Recognition of a plastocyanin-like domain by an antibody Fv

A surface that mixes nonpolar side chains with amides and arginines poses a chemical problem: a partner must displace water from it without stranding polar groups or charges. Such a site spanned the strands and loops of the target, a plastocyanin-like domain-containing protein from Rhodococcus. All structures and effects on binding described here came from computation rather than measurement.

Target sequence: MTNTEPWAVSIDGGKFRFTNATDERAVMVTLQGVGSDYQDAVPAPVNPGESFAVKITGGAGVRINWTTLPTRHHTWVYTR

Starting heavy and light variable domains: VH: QVQLQESGAEVMKPGASVKISCKATGYIFPDGIVEWVKQRPGHGLEWIGEIYLDTGSTYYNEKFKGKATFTADTSSNTAYMQLSSLTSEDSAVYYCARLDDDNIYWGQGTTLTVSS VL: DIELTQSPATLSVTPGDSVSLSCRASQSVEEYLHWYQQKSHESPRLLIKYATELESGIPSRFSGSGSGTDFTLSINSVETEDFGMYFCQQSAYPPKTFGGGTKLEIK

Predicted starting complex, target first:
């Protein structure tokens, strides 16, 4: 059975790790803090099963935005 | 038949702020991304950043953080870019572009002139 | 930031000639490379998306090839309306970046 959320989250070493739990490659992956000025981006595409880790500074969580082919845009909020 | 209409040319003094609009008409909506691009002779095209219309989420090119601020008014299908603390380096043509699924639409450009 | 280097800076050709324009990325952008045409005092016009896909409404004399770091826009039998600036643009990672452009001009 697969996770219905698009990102699987784990916490390790003061960072948040987000794993692509979809079957689609994510590009232009950006993060915007919820209730903060935090902004970050993943400098590579994130394939299904791959992950990235970020140090989220402040706020109640993060919004992840990404694109899948052809140009479908996606958004998801992680609340701490 | 989507069309993007930007606000008209602006002449501003250093230190002022300006707000450029980008209004979409035609068959559109409600999600998508509006991007902003700066063009100066000798500096080419520079991506300023983007705003997601469904959430208001933004991402700014680090070069323009603190200079540009994006907003959108979904009831009027209009995106805005505010440029603050204007200097002569801000004189340029500014384009908005809207990305919907497989489509990209460009505004006609807004010429900004900052002079003392 | 990913730097896109276009060459040559200027191509002077006669209508009917076939040409190739180069775009080289400072690191792999995979297939997330797009080609735009811009004529004087106009907004950019998308020609090729994702390195090889011809945009709807663009003449078939335009084609794109390449992946990773080396990309080519080809124009088979240049027509008079093709003169102008050509830019590549990457959308693999923010900030999105543009090449410096190639000017296609009449000989």
């Amino acid at each position: 059975m697969t996770n219905t959320e698009p990102w699987a989250v784990s916490i390790d070493g003061g960072k948040f790790r987000f794993t692509n739990a979809t079957d689609e490659r994510a590009v232009m992956v950006t993060l915007q803090g919820v209730g903060s000025d935090y902004q970050d981006a993943v400098p590579a595409p994130v394939n299904p099963g791959e992950s990235f880790a970020v140090k989220i500074t402040g706020g109640a969580g993060v919004r992840i935005n990404w694109t899948t082919l052809p140009t479908r845009h996606h958004t998801w909020v992680y609340t701490r | 038949q989507v069309q993007l209409q930007e606000s008209g040319a602006e002449v501003m003094k250093p230190g002022a702020s300006v707000k450029i609009s980008c209004k979409a008409t035609g068959y559109i909506f409600p999600d998508g991304i509006v991007e902003w691009v700066k063009q100066r002779p000798g500096h080419g095209l520079e991506w300023i950043g983007e705003i997601y219309l469904d959430t208001g989420s933004t991402y700014y090119n680090e070069k323009f953080k603190g200079k540009a601020t994006f907003t959108a008014d979904t009831s009027s299908n209009t995106a805005y870019m505010q440029l603050s603390s204007l200097t002569s380096e801000d004189s340029a043509v500014y384009y908005c572009a809207r990305l919907d699924d497989d489509n990209i639409y460009w505004g006609q450009g807004t010429t900004l002139t900052v002079s003392s | 930031d990913i730097e896109l280097t276009q060459s040559p800076a200027t191509l002077s050709v006669t209508p009917g000639d076939s040409v190739s324009l180069s775009c080289r990325a400072s690191q792999s952008v995979e297939e997330y490379l797009h080609w735009y045409q811009q004529k004087s005092h106009e907004s950019p016009r998308l020609l090729i998306k994702y390195a090889t896909e011809l945009e709807s409404g663009i003449p078939s004399r335009f084609s794109g090839s390449g992946s990773g770091t080396d990309f080519t826009l080809s124009i088979n039998s240049v027509e008079t309306e093709d003169f102008g600036m050509y830019f590549c643009q990457q959308s693999a990672y923010p900030p999105k970046t543009f090449g410096g452009g190639t000017k296609l001009e009449i000989k």

Numbering ran sequentially along each chain. Initially, the heavy chain's second binding loop lay against target Q32, Q39 and N65, and its third against P70 and T71. The light chain covered target R25, V27, M28 and P43 to P45. Each design was compared with the baseline, the best sequence up to that point, and its replacements were kept only if it displaced that baseline.

Given I to Q at heavy position 33 and D to Y at heavy position 102, the binder was predicted to bind no differently. Glutamine mostly withdrew from target H73, and position 102 lost its contact with P70 and its backbone hydrogen bond to T71. Heavy D100 bonded to T71 instead, perhaps compensating.

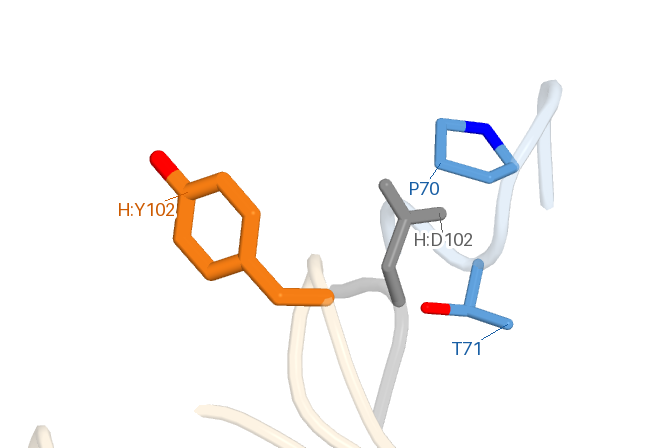
D to Y at heavy position 102 is shown near P70 and T71, with the old side chain gray, the new one orange and target residues blue. Throughout, dashed lines are the polar contacts of just the one model drawn; some don't hold up in repeat predictions, and the text doesn't count them.

The modeled complex suggested that Y to F at heavy position 52, with Y to S at light position 50, left binding about the same. Phenylalanine kept target N65 but lost H73. Serine gave up L69 and T71 yet preserved the hydrogen bond to the P70 backbone, which may have offset losing the ring.

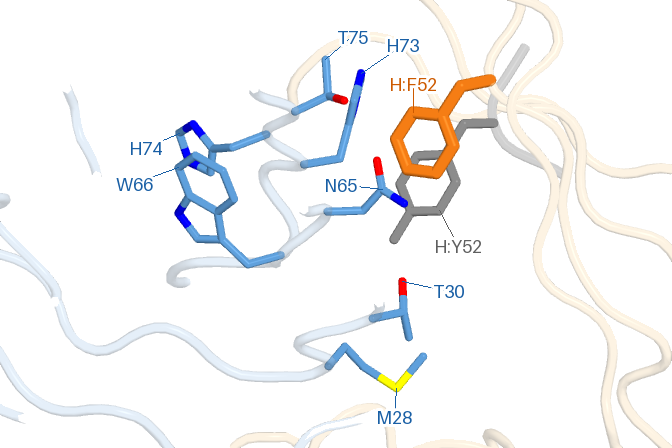
Y to F at heavy position 52 is shown with target N65, H73 and their neighbors.

When I to V at heavy position 33 and E to D at light position 30 were modeled, the complex was essentially unaffected. Both shorter side chains still reached their partners: valine rested against target H73, and aspartate kept the salt bridge with R25.

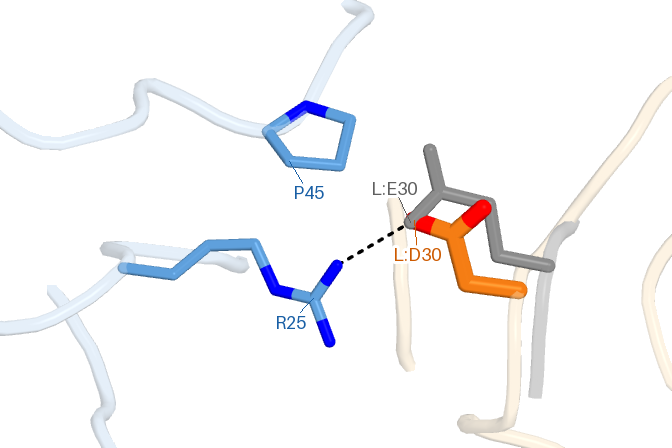
E to D at light position 30 is shown with target R25 and P45.

With Y to T at heavy position 59 and P to Y at light position 94, the binder was expected to bind less strongly. No reliable pose emerged. The original tyrosine had covered target T30, Q39 and A41, and the proline M28 and A41. Either removing the first ring or enlarging the second could have spoiled the fit.

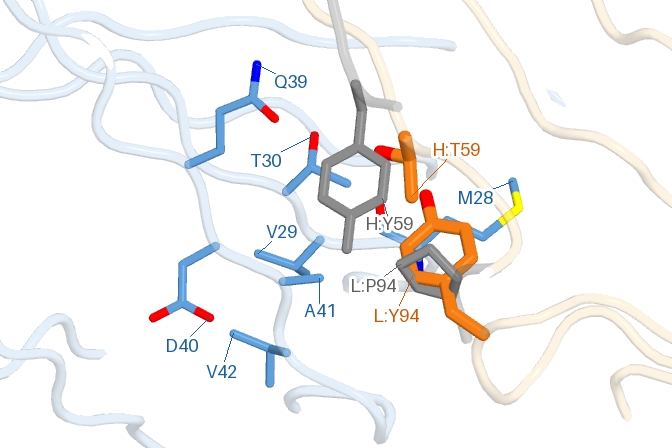
Y to T at heavy position 59 and P to Y at light position 94 are shown near target M28, T30, Q39 and A41.

Predicted binding with A to L at light position 92 improved. Alanine had only grazed target M28, whereas leucine reached V27 and P45, and its backbone hydrogen-bonded to that of M28. The larger hydrocarbon probably buried nonpolar surface and helped seat the loop. This design became the baseline.

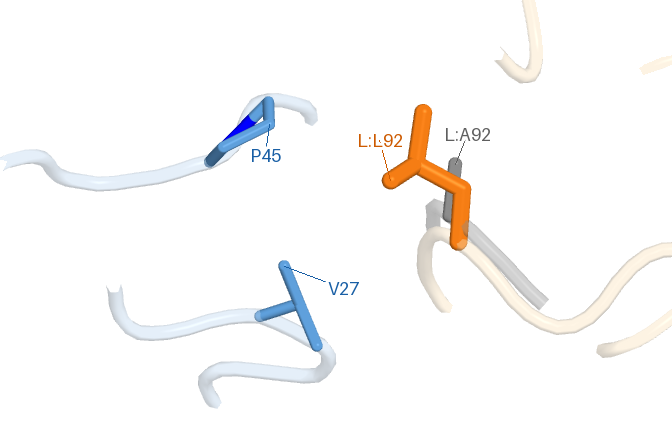
A to L at light position 92 is shown with target V27 and P45.

Given S to Q at heavy position 57 and Y to M at light position 50, the binder was predicted to bind worse. Glutamine leaned on target R63, abandoning serine's hydrogen bonds to Q32 and N65, and neighboring heavy T58 also lost Q32. Methionine kept only L69 and could not replace tyrosine's bond to P70. Either loss could have been responsible.

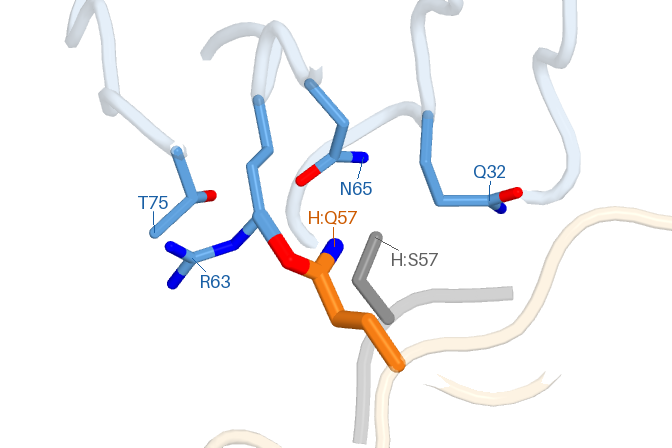
S to Q at heavy position 57 is shown with target Q32, R63, N65 and T75.

The model suggested that D to E at heavy position 101 did not appreciably change binding. Aspartate's salt bridge with target R72 gave way to a backbone hydrogen bond to T71, while heavy D102 lost its own bond to T71. The contacts shifted without evident profit.

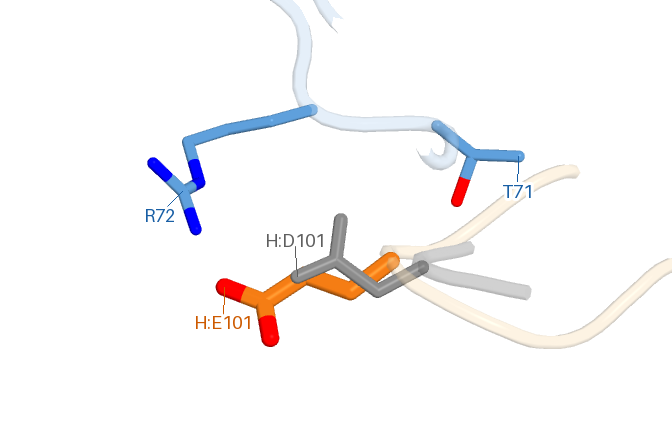
D to E at heavy position 101 is shown with target T71 and R72.

When Y to F at light position 50 and S to N at light position 91 were modeled, the complex was stabilized. Phenylalanine sacrificed the hydrogen bond but lay across target L69, P70 and T71, and heavy D100 gained a backbone bond to T71. Asparagine, like serine, only brushed M28. Better ring packing was a plausible but unisolated cause, and both replacements entered the baseline.

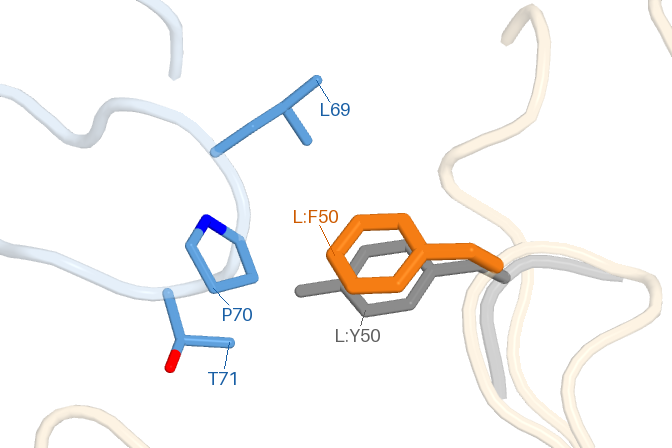
Y to F at light position 50 is shown with target L69, P70 and T71.

With L to Q at heavy position 99, the binder was expected to bind more strongly. Leucine had no persistent target contact in the baseline, and glutamine merely skimmed T71, so the contacts did not explain the gain. The replacement was retained.

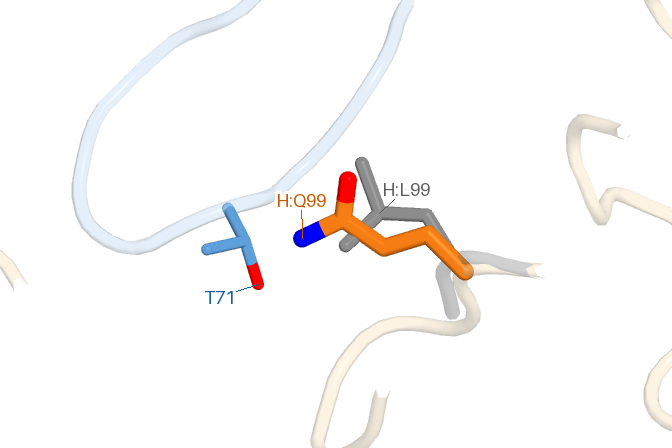
L to Q at heavy position 99 is shown with target T71.

Predicted binding with D to Y at heavy position 31, S to Y at heavy position 57, D to N at heavy position 102 and E to H at light position 30 worsened sharply. The model found no dependable pose. Heavy D31 and D102 had made little or no contact, so the likelier causes were bulk in place of the serine that bonded to target Q32 and N65, or loss of the acid facing R25.

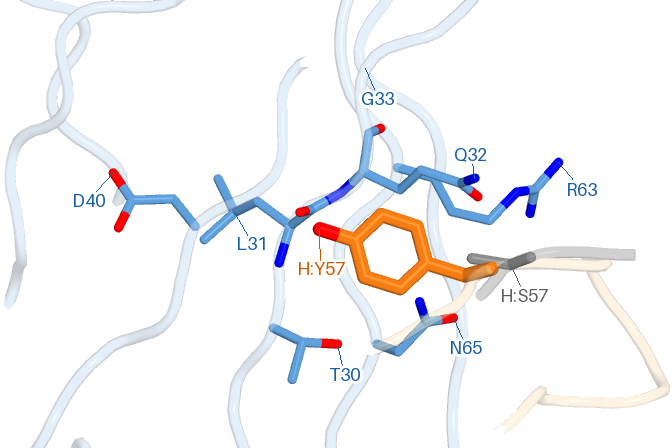
S to Y at heavy position 57, laid onto the baseline pose, is shown near target Q32, R63 and N65.

Given F to M at light position 50, the binder was predicted to bind worse. Phenylalanine's packing against target L69, P70 and T71 vanished, despite new contacts elsewhere, including heavy Q99 with H73. Methionine offered neither a flat ring nor the hydroxyl of the tolerated serine, which may explain its showing.

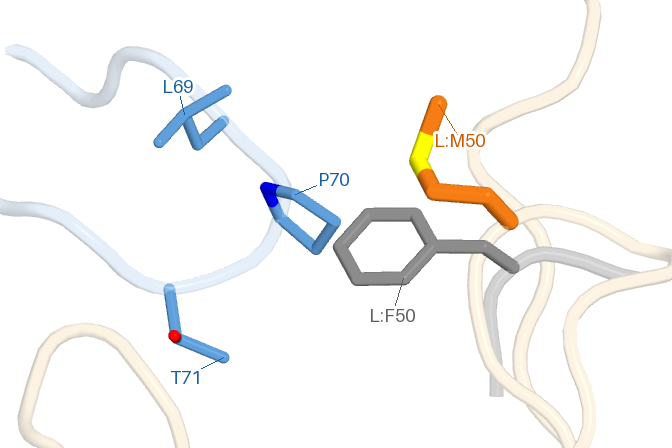
F to M at light position 50 is shown with target L69, P70 and T71.

The modeled complex suggested that D to E at both heavy positions 54 and 101 tightened binding. Position 54 stayed clear of the target. E101 kept the backbone bond to T71 and added packing and a salt bridge with R72, although light F50 lost P70. Because E101 alone had been neutral earlier, the gain may have depended on the altered surroundings or on E54. Both were carried forward.

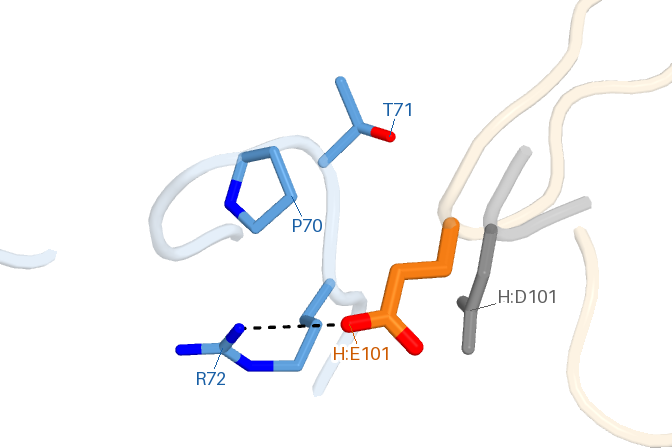
D to E at heavy position 101 is shown with target P70, T71 and R72.

When F to D at heavy position 29, I to V at heavy position 33, N to D at heavy position 103 and E to D at light position 30 were modeled, the complex was stabilized. Valine and the light aspartate kept target H73 and R25, as in their earlier neutral pairing, and the other new acids made no lasting contact. Light F50 regained P70 while heavy D100 lost T71, leaving the cause unclear. All four joined the baseline.

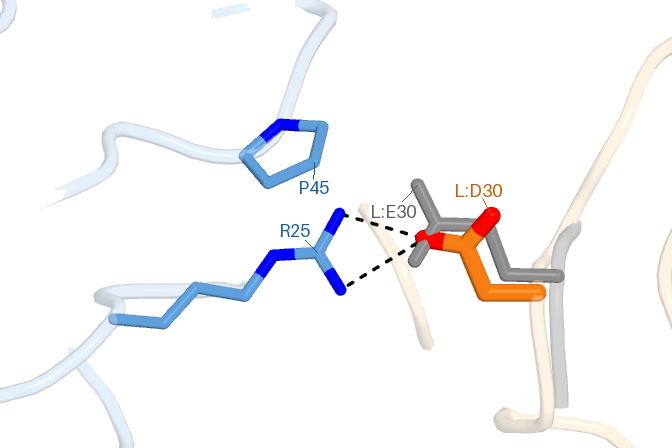
E to D at light position 30 is shown with target R25 and P45.

With T to S at light position 52, the binder was expected to bind about as strongly. Neither residue engaged the target, so the missing methyl group apparently mattered little.

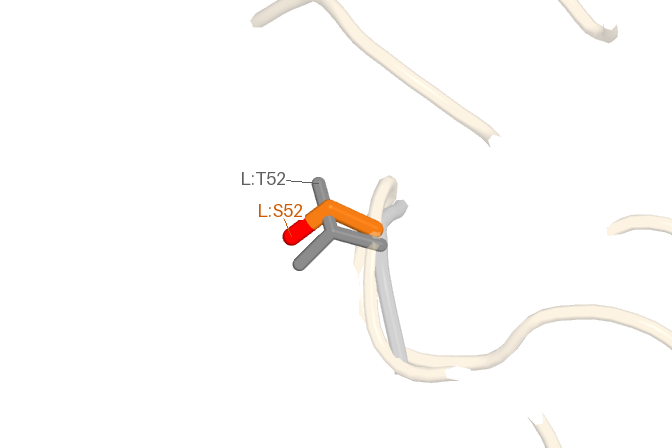
T to S at light position 52 is shown, with no target residue near enough to draw.

Predicted binding with E to I at heavy position 54 and D to L at heavy position 102 held. Position 54 remained out of contact. Leucine packed against target P70, which aspartate had only grazed, and the backbone of heavy Q99 bonded to H73, but these additions brought no net benefit.

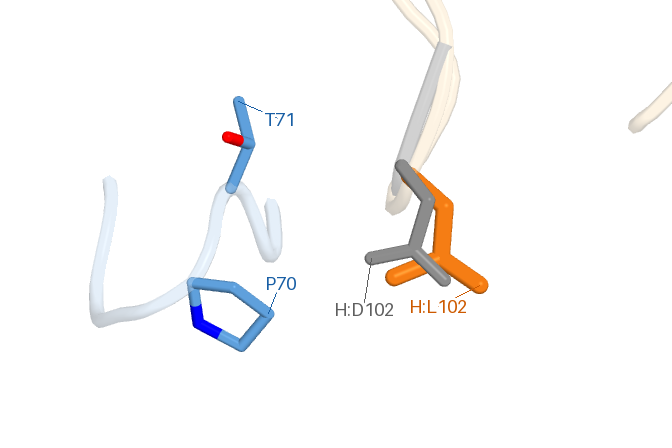
D to L at heavy position 102 is shown with target P70 and T71.

Given L to P at heavy position 53 and D to L at heavy position 102, the binder was predicted to bind better. Position 53 had no steady contact before or after, and L102 only brushed target P70. However, heavy Q99 bonded to H73, and heavy E101 added packing and a backbone-to-backbone hydrogen bond with T71. An indirect effect on loop shape seemed possible, and both replacements were kept.

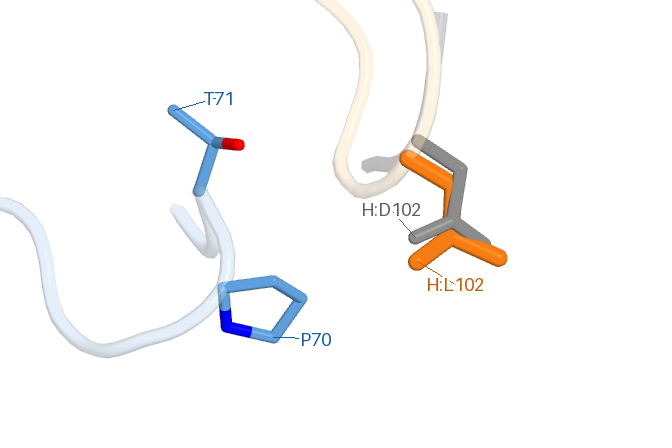
D to L at heavy position 102 is shown beside target P70 and T71.

The model suggested that L to D at light position 92, with P to M at light position 94, greatly loosened binding. No credible pose remained. Leucine had covered target V27 and P45, and proline M28 and A41. Burying a carboxylate against hydrocarbon would be costly, and losing proline could have relaxed the loop, but the effects were not separated.

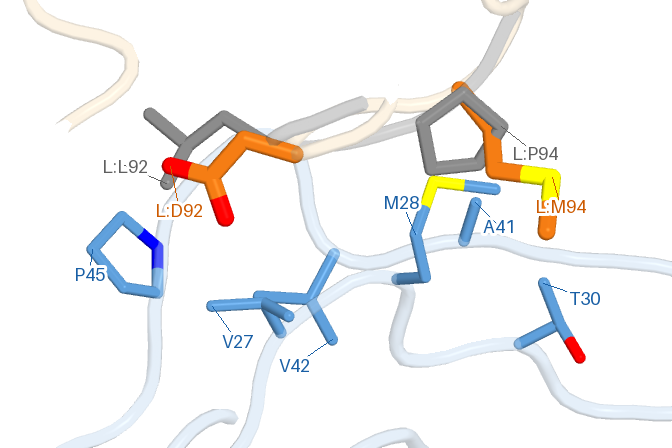
L to D at light position 92 and P to M at light position 94, laid onto the baseline pose, are shown near target V27, M28, A41 and P45.

The best design overall was therefore the baseline that acquired heavy P53 and L102. It was predicted to bind far better than the start, with a confidently modeled interface.

Final sequences: VH: QVQLQESGAEVMKPGASVKISCKATGYIDPDGVVEWVKQRPGHGLEWIGEIYPETGSTYYNEKFKGKATFTADTSSNTAYMQLSSLTSEDSAVYYCARQDELDIYWGQGTTLTVSS VL: DIELTQSPATLSVTPGDSVSLSCRASQSVDEYLHWYQQKSHESPRLLIKFATELESGIPSRFSGSGSGTDFTLSINSVETEDFGMYFCQQNLYPPKTFGGGTKLEIK

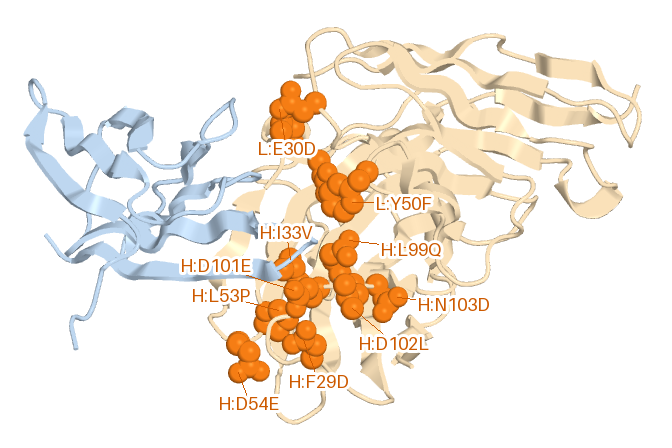
The whole final complex is shown with the target pale blue, the binder pale orange and side chains differing from the start as orange spheres.

The predictions favored nonpolar cover for target V27, M28, A41 and P45, supplied by light L92 and P94, and a ring at light position 50, best as phenylalanine, against L69 and P70. They favored retaining small hydroxyl residues at heavy positions 57 and 58 for the amides around Q32 and N65, with heavy Y59 over T30, Q39 and A41. Acids suited the arginines: either one at light position 30 for R25, and glutamate at heavy position 101 for R72, with that loop's backbone bonding to T71 and H73. They disfavored methionine at light position 50. Judged only from combined replacements, they also argued against bulk at heavy position 57, shrinking heavy Y59, removing the acid at light position 30, placing charge at light position 92 and replacing light P94.